# Side-chain replacements in a minibinder against DmsD

The target was the bacterial Tat proofreading chaperone DmsD.

Target sequence: MSRTAHYAAAFNVLGICYLFPPDDDSNRAAMRLFTLPGFAQQWPCEVDDTLCLQLSRTAAAGTETLKSAWQSLFAGPGALPAPPWGSVYLDAEGLLQGDSTLALSAFLKQERLKLNTPYPEPADHIGLILFQAAVLASEMRGAAVDTTASSQHLMNWLPRYAQRLDTHGNSPFYSALTRLALTTVQSFIKA

Starting binder sequence: MTEFEKVKKFFEEVRKNPEKFTKKEVLKNLKKIKKIAEKEGPEAVFLYLDIAGYAMYRAGVLGVN

Computed backbone of the complex, before any changes:
């Protein structure tokens, strides 16, 4: 597997974890992956032993525990403690569908990237950006384009999202997952 | 060649030439990798998840969700 294909696969795993509820078959498969021996060796970048253990232990908490956390963090009802959309962190008003969302949407239209998901989220949802980054990495359209979603539309807010999640999210699994996402995106961009 | 290796090669070819494959063929192989991933180690699970995510942007090929 080529380097960029390997990162594309990792971005797809991460996107599934954020976008789909934990009782969806794909998310259950992702939770199983984190509990399997050899997970860290399968990942495209180094995952330290502490993070690997955190992922394994918290993914094993059970579907009901993970669904409750997922609903609190991604579905509501009510205000989300760490809103998973880029415009909340990037735009002056801190609202959905800001100028940064429009910029991402224009980029996706230019690249003819069409969302085909059962979940109608704004395109700057963390899970959707990870799927966008996966497509761009796997299709190798050009060095600058291949990193646009991960660098210009995710990495510029992902650290703040991770910090907000750690402080207010009250979910050991999603905190560990987001640390993995940070490490993975940073590793992809820098190489 | 194992069933895993056959399915892995199938999806490598789909990515290269998606227009050469029917929706029916793709769905059949998606079901195979999903079943393999339920029983086998991290490589099979990782491949299944990669294919599931790829489908978000290539649904016409994979017929997902």
């Amino acid at each position: 597997m080529s380097r960029t294909a390997h990162y594309a696969a990792a971005f797809n795993v991460l996107g599934i974890c954020y976008l789909f509820p934990p009782d969806d078959d794909s998310n259950r498969a992702a939770m199983r992956l984190f509990t399997l021996p050899g997970f860290a060796q399968q990942w495209p970048c180094e995952v330290d032993d502490t993070l690997c253990l955190q992922l394994s232990r918290t993914a094993a908490a059970g579907t009901e525990t993970l669904k409750s956390a997922w609903q609190s963090l991604f579905a509501g009802p009510g205000a989300l403690p760490a809103p998973p959309w880029g415009s909340v962190y990037l735009d002056a008003e801190g609202l959905l569908q800001g100028d940064s969302t429009l910029a991402l949407s224009a980029f996706l239209k230019q690249e003819r990237l069409k969302l085909n998901t059962p979940y109608p989220e704004p395109a700057d949802h963390i899970g959707l950006i990870l799927f966008q980054a996966a497509v761009l990495a796997s299709e190798m359209r050009g060095a600058a384009v291949d990193t646009t979603a991960s660098s210009q539309h995710l990495m510029n807010w992902l650290p703040r999202y991770a910090q907000r999640l750690d402080t207010h999210g009250n979910s050991p699994f999603y905190s560990a997952l987001t640390r993995l996402a940070l490490t993975t995106v940073q590793s992809f961009i820098k190489a | 060649m194992t069933e895993f290796e056959k399915v892995k090669k199938f999806f490598e070819e789909v990515r290269k030439n998606p227009e050469k494959f029917t929706k029916k063929e793709v769905l059949k192989n998606l079901k195979k990798i999903k079943k393999i991933a339920e029983k086998e180690g991290p490589e099979a699970v990782f491949l299944y998840l990669d294919i599931a995510g790829y489908a978000m942007y290539r649904a016409g090929v994979l017929g997902v969700n």

All structures and effects on binding described here were predicted computationally, not measured.

## Candidate 1: P42A/Y54F/V64L

P42A/Y54F/V64L outperformed the starting design in silico and was carried forward. In binder helix 3, A42 kept proline's contact with target G38 but not L36, while F54, like the tyrosine, only grazed target N12. Loop residue 64 lost a marginal contact with target N116. These small differences did not explain the gain.

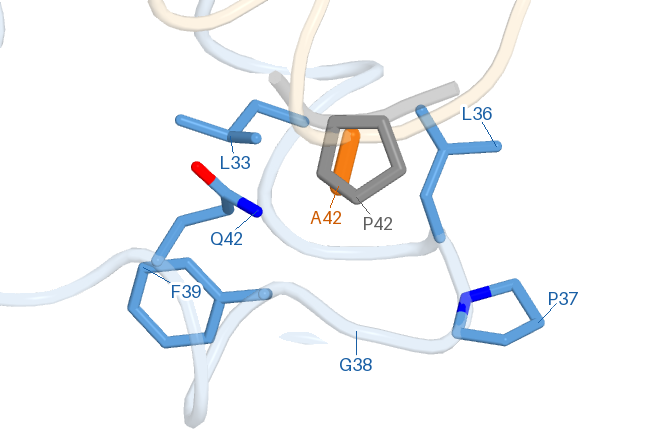
P42A, with the old side chain gray, the new one orange and target residues, including L36 and G38, blue. In every panel, a dashed line is a polar contact in that particular model; a bond that most other predictions lack is treated as absent in the text.

## Candidate 2: A37V/A52L/R58A

A37V/A52L/R58A underperformed the best design so far in silico and was dropped. In helix 2, V37 preserved a backbone hydrogen bond to target R32. In helix 3, L52 rested more fully against target I16 and S26, but A58 lost arginine's salt bridge to target E139. Losing that charge pair may have outweighed the added packing.

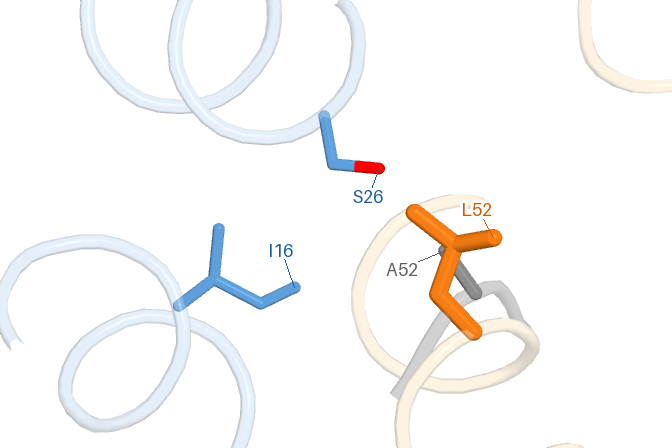
A52L beside target I16 and S26.

## Candidate 3: M56F/A59F

In silico, M56F/A59F outperformed the best design so far and took its place. Binder M56 had touched target F20, T117 and F131. F56 also reached target L19 and Y119, although a backbone hydrogen bond to target N116 disappeared. Since F59 only brushed that asparagine, the broad ring at 56, among hydrophobic and aromatic neighbours, seemed the likelier contributor, but neither replacement was tested alone.

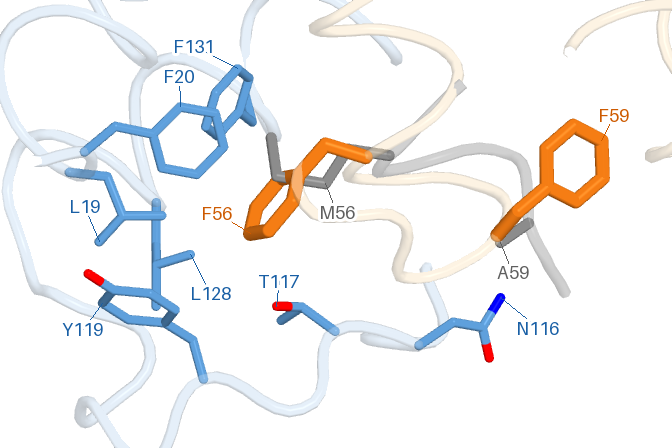
M56F/A59F with target L19, F20, N116, Y119 and F131.

## Candidate 4: Y57D/G60I

Y57D/G60I performed about level with the best design so far in silico and was not kept. Binder Y57 had lain against target L115, F131, Q132 and V135; aspartate retained only V135 but hydrogen-bonded to target N12. Further along helix 3, I60 met target P118. The new contacts may have offset the lost aromatic surface.

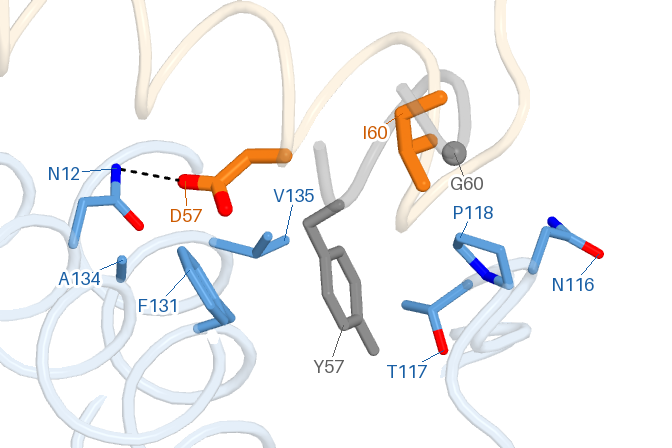
Y57D/G60I with target N12, P118, F131 and V135.

## Candidate 5: A42D/L49P/F56L

A42D/L49P/F56L underperformed by a wide margin in silico and was discarded. Binder L49 had nestled among target V13, I16, S26, A29, A30 and L33, and proline lost I16, S26 and L33. Lacking a backbone amide hydrogen, proline may also have disturbed helix 3. Meanwhile, L56 no longer reached target L19, and D42 traded target G38 for L36.

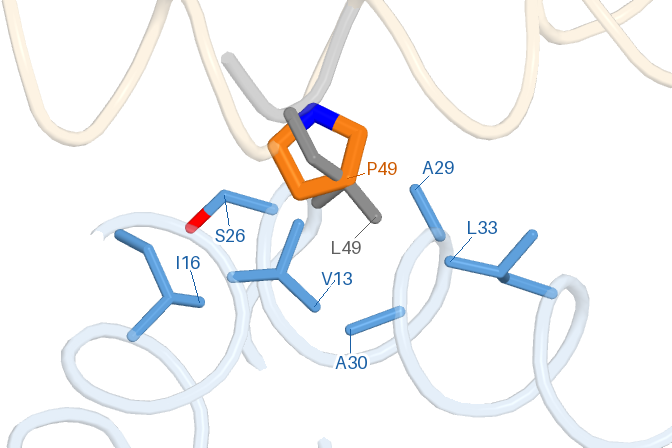
L49P among target V13, I16, S26, A29, A30 and L33.

## Candidate 6: A42Q/Y48S/D50F

With A42Q/Y48S/D50F, the binder greatly underperformed in silico, so none was retained. Its new glutamine touched target L36 and Q42 and hydrogen-bonded to the target's P37 backbone. However, S48 lost tyrosine's contacts with target S26 and A29. F50 gained target A8 but could not reproduce aspartate's side-chain hydrogen bond to target N12. Either loss could have mattered.

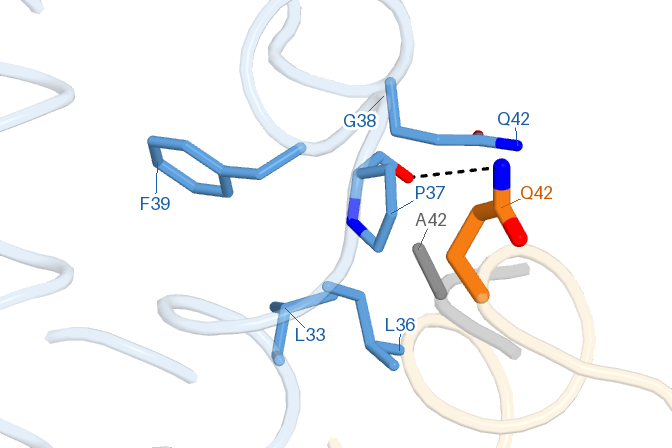
A42Q near target L36, P37 and Q42.

## Candidate 7: E43D/Y48L

E43D/Y48L underperformed the best design so far in silico and was set aside. The shorter acid at binder position 43 still touched target Q42, whereas L48 made no lasting contact. As with serine, the contacts with target S26 and A29 vanished, suggesting that tyrosine's reach was useful.

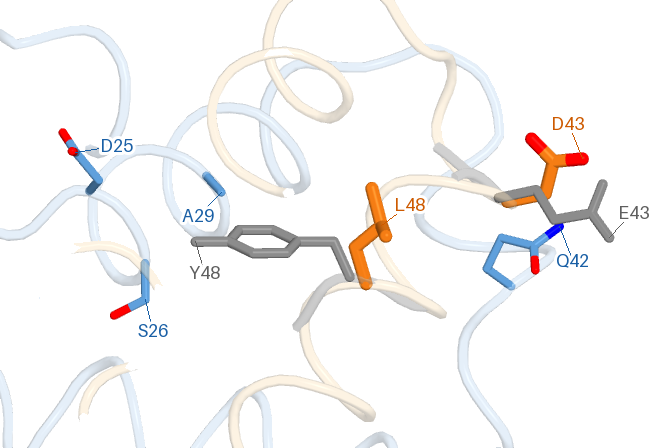
E43D/Y48L with target S26, A29 and Q42.

## Candidate 8: G41F/L49H/F59Y

In silico, G41F/L49H/F59Y underperformed severely and was rejected. Binder loop residue 41 stayed at the fringe of target L36, as did helix residue 59 at target N116. H49 kept target V13, I16 and A30 but lost S26, A29 and L33. A polar ring plausibly suited this largely hydrophobic pocket poorly.

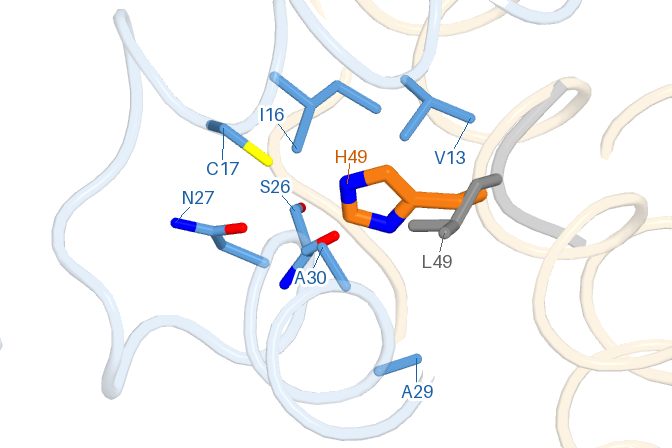
L49H with target V13, I16, S26, A29 and A30.

## Candidate 9: E40Q/A42K/D50F

E40Q/A42K/D50F markedly underperformed in silico and went no further. Binder loop residue Q40 preserved the backbone hydrogen bond to target R32, and K42 stretched across target L36, G38, Q41 and Q42. F50 again forfeited the side-chain hydrogen bond to target N12. This hinted that aspartate mattered, although both D50F candidates also enlarged residue 42.

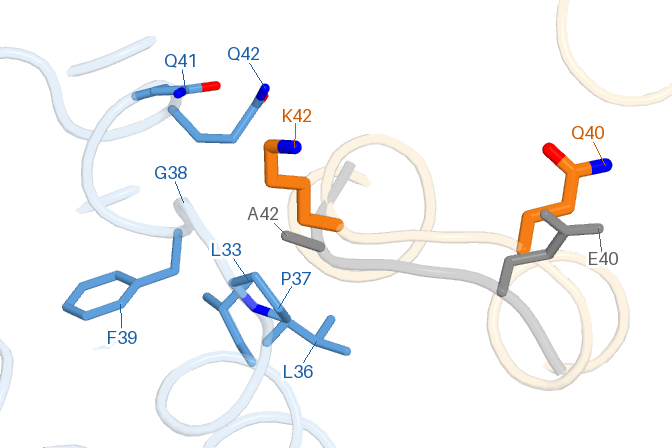
E40Q/A42K with target L36, G38, Q41 and Q42.

## Candidate 10: A42S/F46L

A42S/F46L made no appreciable difference in silico and was not adopted. The small serine added contact with target L36. In helix 3, F46 had covered target H6, A9, A10, V13 and W43, whereas leucine met only target A9 and Q42. The contacts did not explain why this loss was tolerated.

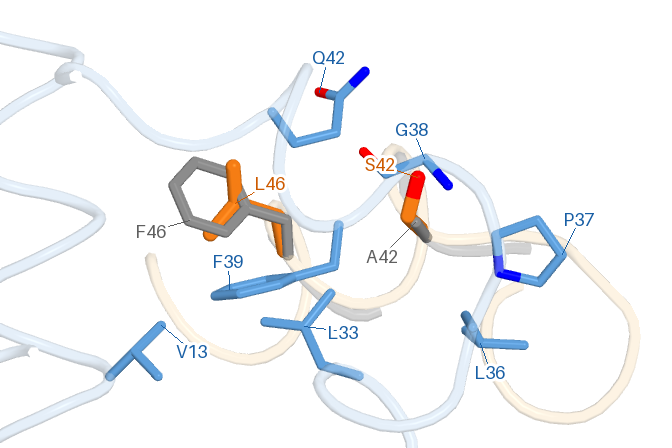
A42S/F46L with target V13, L36, G38 and Q42.

## Candidate 11: F4Y/F56Y/G60E

F4Y/F56Y/G60E outperformed the best design so far in silico and succeeded it. Y56 stayed against target L19, F20 and Y119, giving up T117 and F131 but hydrogen-bonding to Y119. E60 formed a backbone hydrogen bond to target T117, and neighbouring binder V61 gained contacts with target L115 and Y119. Residue 4, in helix 1, remained off the interface. The new polar contacts may together have anchored helix 3 to this target loop.

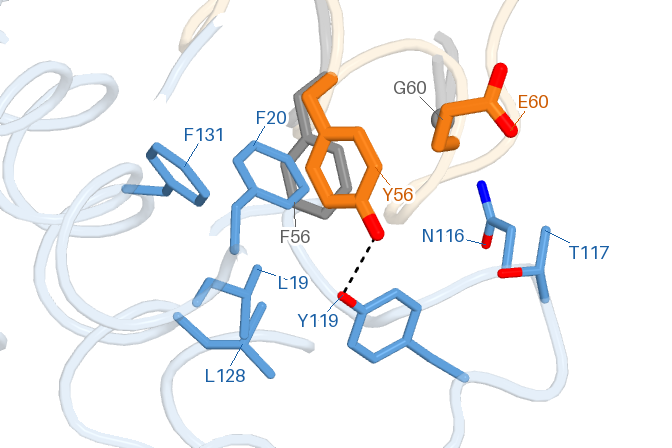
F56Y/G60E with target L19, F20, T117 and Y119.

## Candidate 12: L49F/D50E/L62P

L49F/D50E/L62P heavily underperformed in silico and was abandoned. The binder shifted on the target, with F49 gaining target A9 and N12 while leaving S26 and L33. E50 moved from target A9 and N12 to M1 and A5. P62 lost leucine's contact with target L113 and its backbone hydrogen bond to target N116. Extra bulk at 49 and 50 may have displaced the helix.

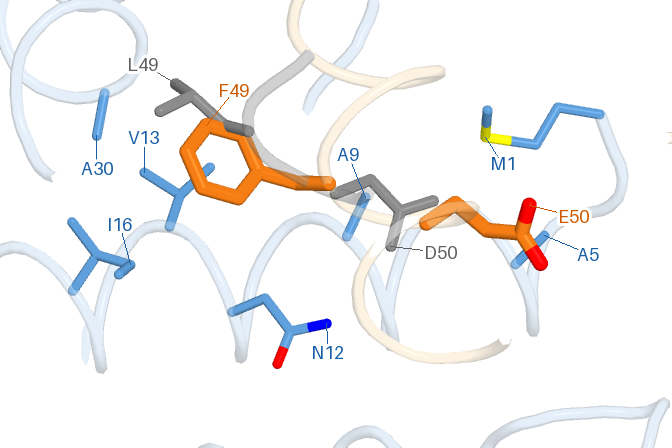
L49F/D50E with target M1, A5, A9, N12 and V13.

## Candidate 13: G41V/E43Q/L49V

G41V/E43Q/L49V roughly matched the best design so far in silico and was not carried forward. V41 and Q43 only skimmed target L36 and Q42, respectively. V49 lost target S26 and L33 but held V13, I16, A29 and A30. The pocket apparently tolerated a smaller branched, nonpolar side chain.

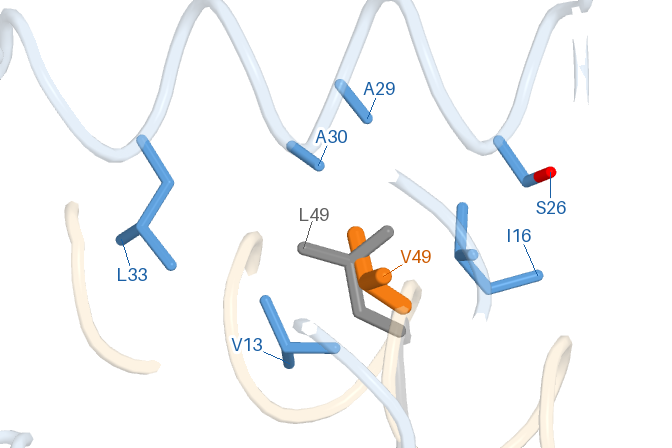
L49V among target V13, I16, A29 and A30.

## Candidate 14: E43D/V45L/F54Y

Performance in silico was essentially unchanged by E43D/V45L/F54Y, which was not retained. D43 loosened its contact with target Q42, while L45 kept target A29 and L33 and exchanged L36 for R32. The restored Y54 remained peripheral to target N12. All were conservative changes, which may explain the tolerance.

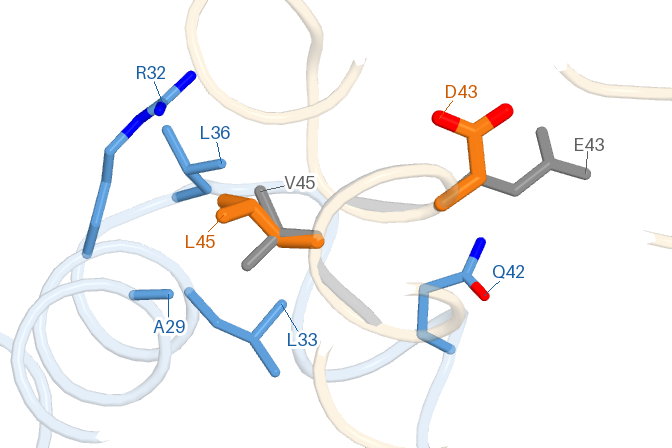
E43D/V45L with target A29, R32, L33, L36 and Q42.

## Candidate 15: L30K/L62K

L30K/L62K came out about even in silico, leaving the best design so far in place. Residue 30, in helix 2, had no persistent target contact in either form. K62 still leaned on target L113, presumably through its aliphatic stem, and hydrogen-bonded to the target's R112 backbone, while the bond to target N116 disappeared.

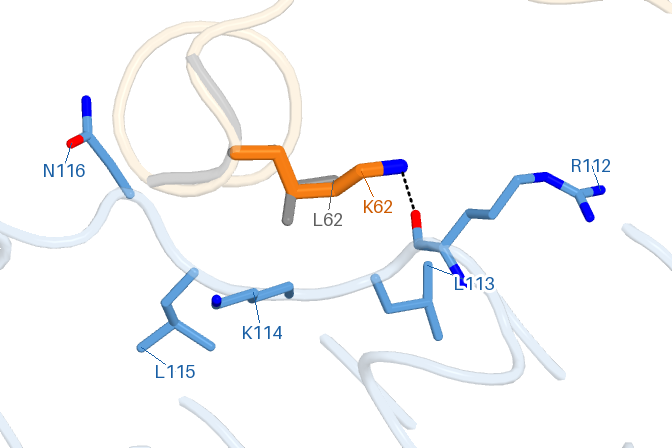
L62K beside target R112, L113 and N116.

## Candidate 16: A42L/D50E/Y57L

A42L/D50E/Y57L underperformed sharply in silico and was discarded. L42 spread over target L33, L36, G38, F39 and Q42. E50 kept aspartate's charge but lost its side-chain hydrogen bond to target N12, suggesting that length mattered. L57 retained target F131 and V135 but lost Q132 and the hydrogen bond to the target's L113 backbone. Broader contact at 42 did not rescue the combination.

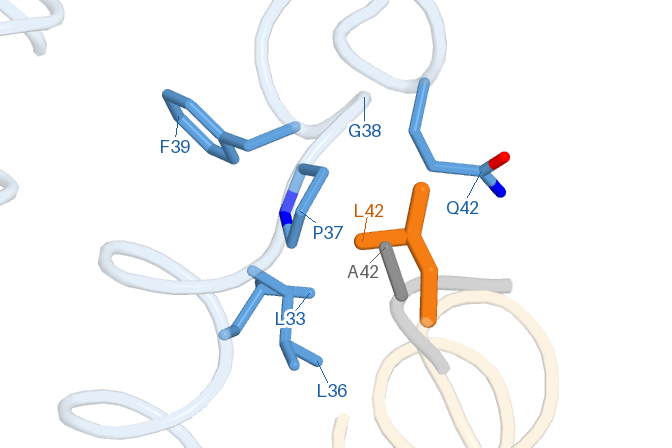
A42L with target L33, L36, G38, F39 and Q42.

## The resulting design

Candidate 11 was the overall best and far outperformed the start in silico. It carried F4Y/P42A/Y54F/M56Y/A59F/G60E/V64L.

Final binder sequence: MTEYEKVKKFFEEVRKNPEKFTKKEVLKNLKKIKKIAEKEGAEAVFLYLDIAGFAYYRFEVLGLN

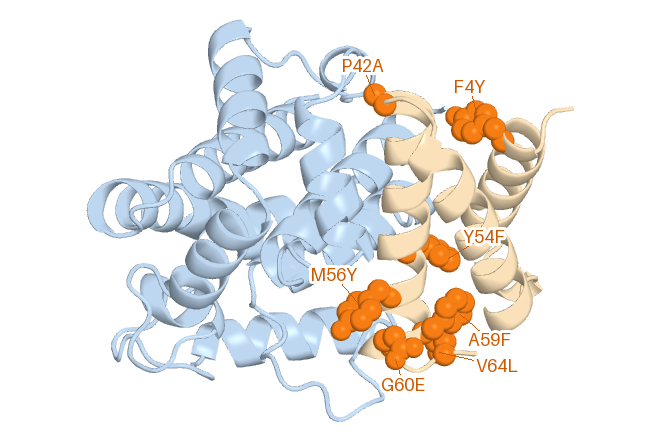
The final complex, with the target pale blue, the binder pale orange and side chains differing from the start as orange spheres.

## What the predictions favored against DmsD

Binder helix 3 carried most of the modelled interface. Because replacements came in groups, preferences at single positions remained inferences.

The predictions favored a branched aliphatic residue at binder position 49, leucine or valine, against target V13, I16, A29 and A30. Beside it, they favored aspartate at 50 for hydrogen bonding to target N12, and tyrosine at 48 for reaching target S26 and A29. Position 56 suited an aromatic ring near target L19, F20 and Y119; the best design had tyrosine there, with binder Y57 and residues 60 to 62 hydrogen-bonding along the adjacent target loop. Hydrophobic positions 45 and 46 each tolerated leucine.

The predictions argued against proline, histidine or phenylalanine at binder position 49, glutamate or phenylalanine at 50, and shorter side chains at 48. At 42 they favored alanine or serine: every larger replacement belonged to a candidate that greatly underperformed, though always alongside a change at 49 or 50.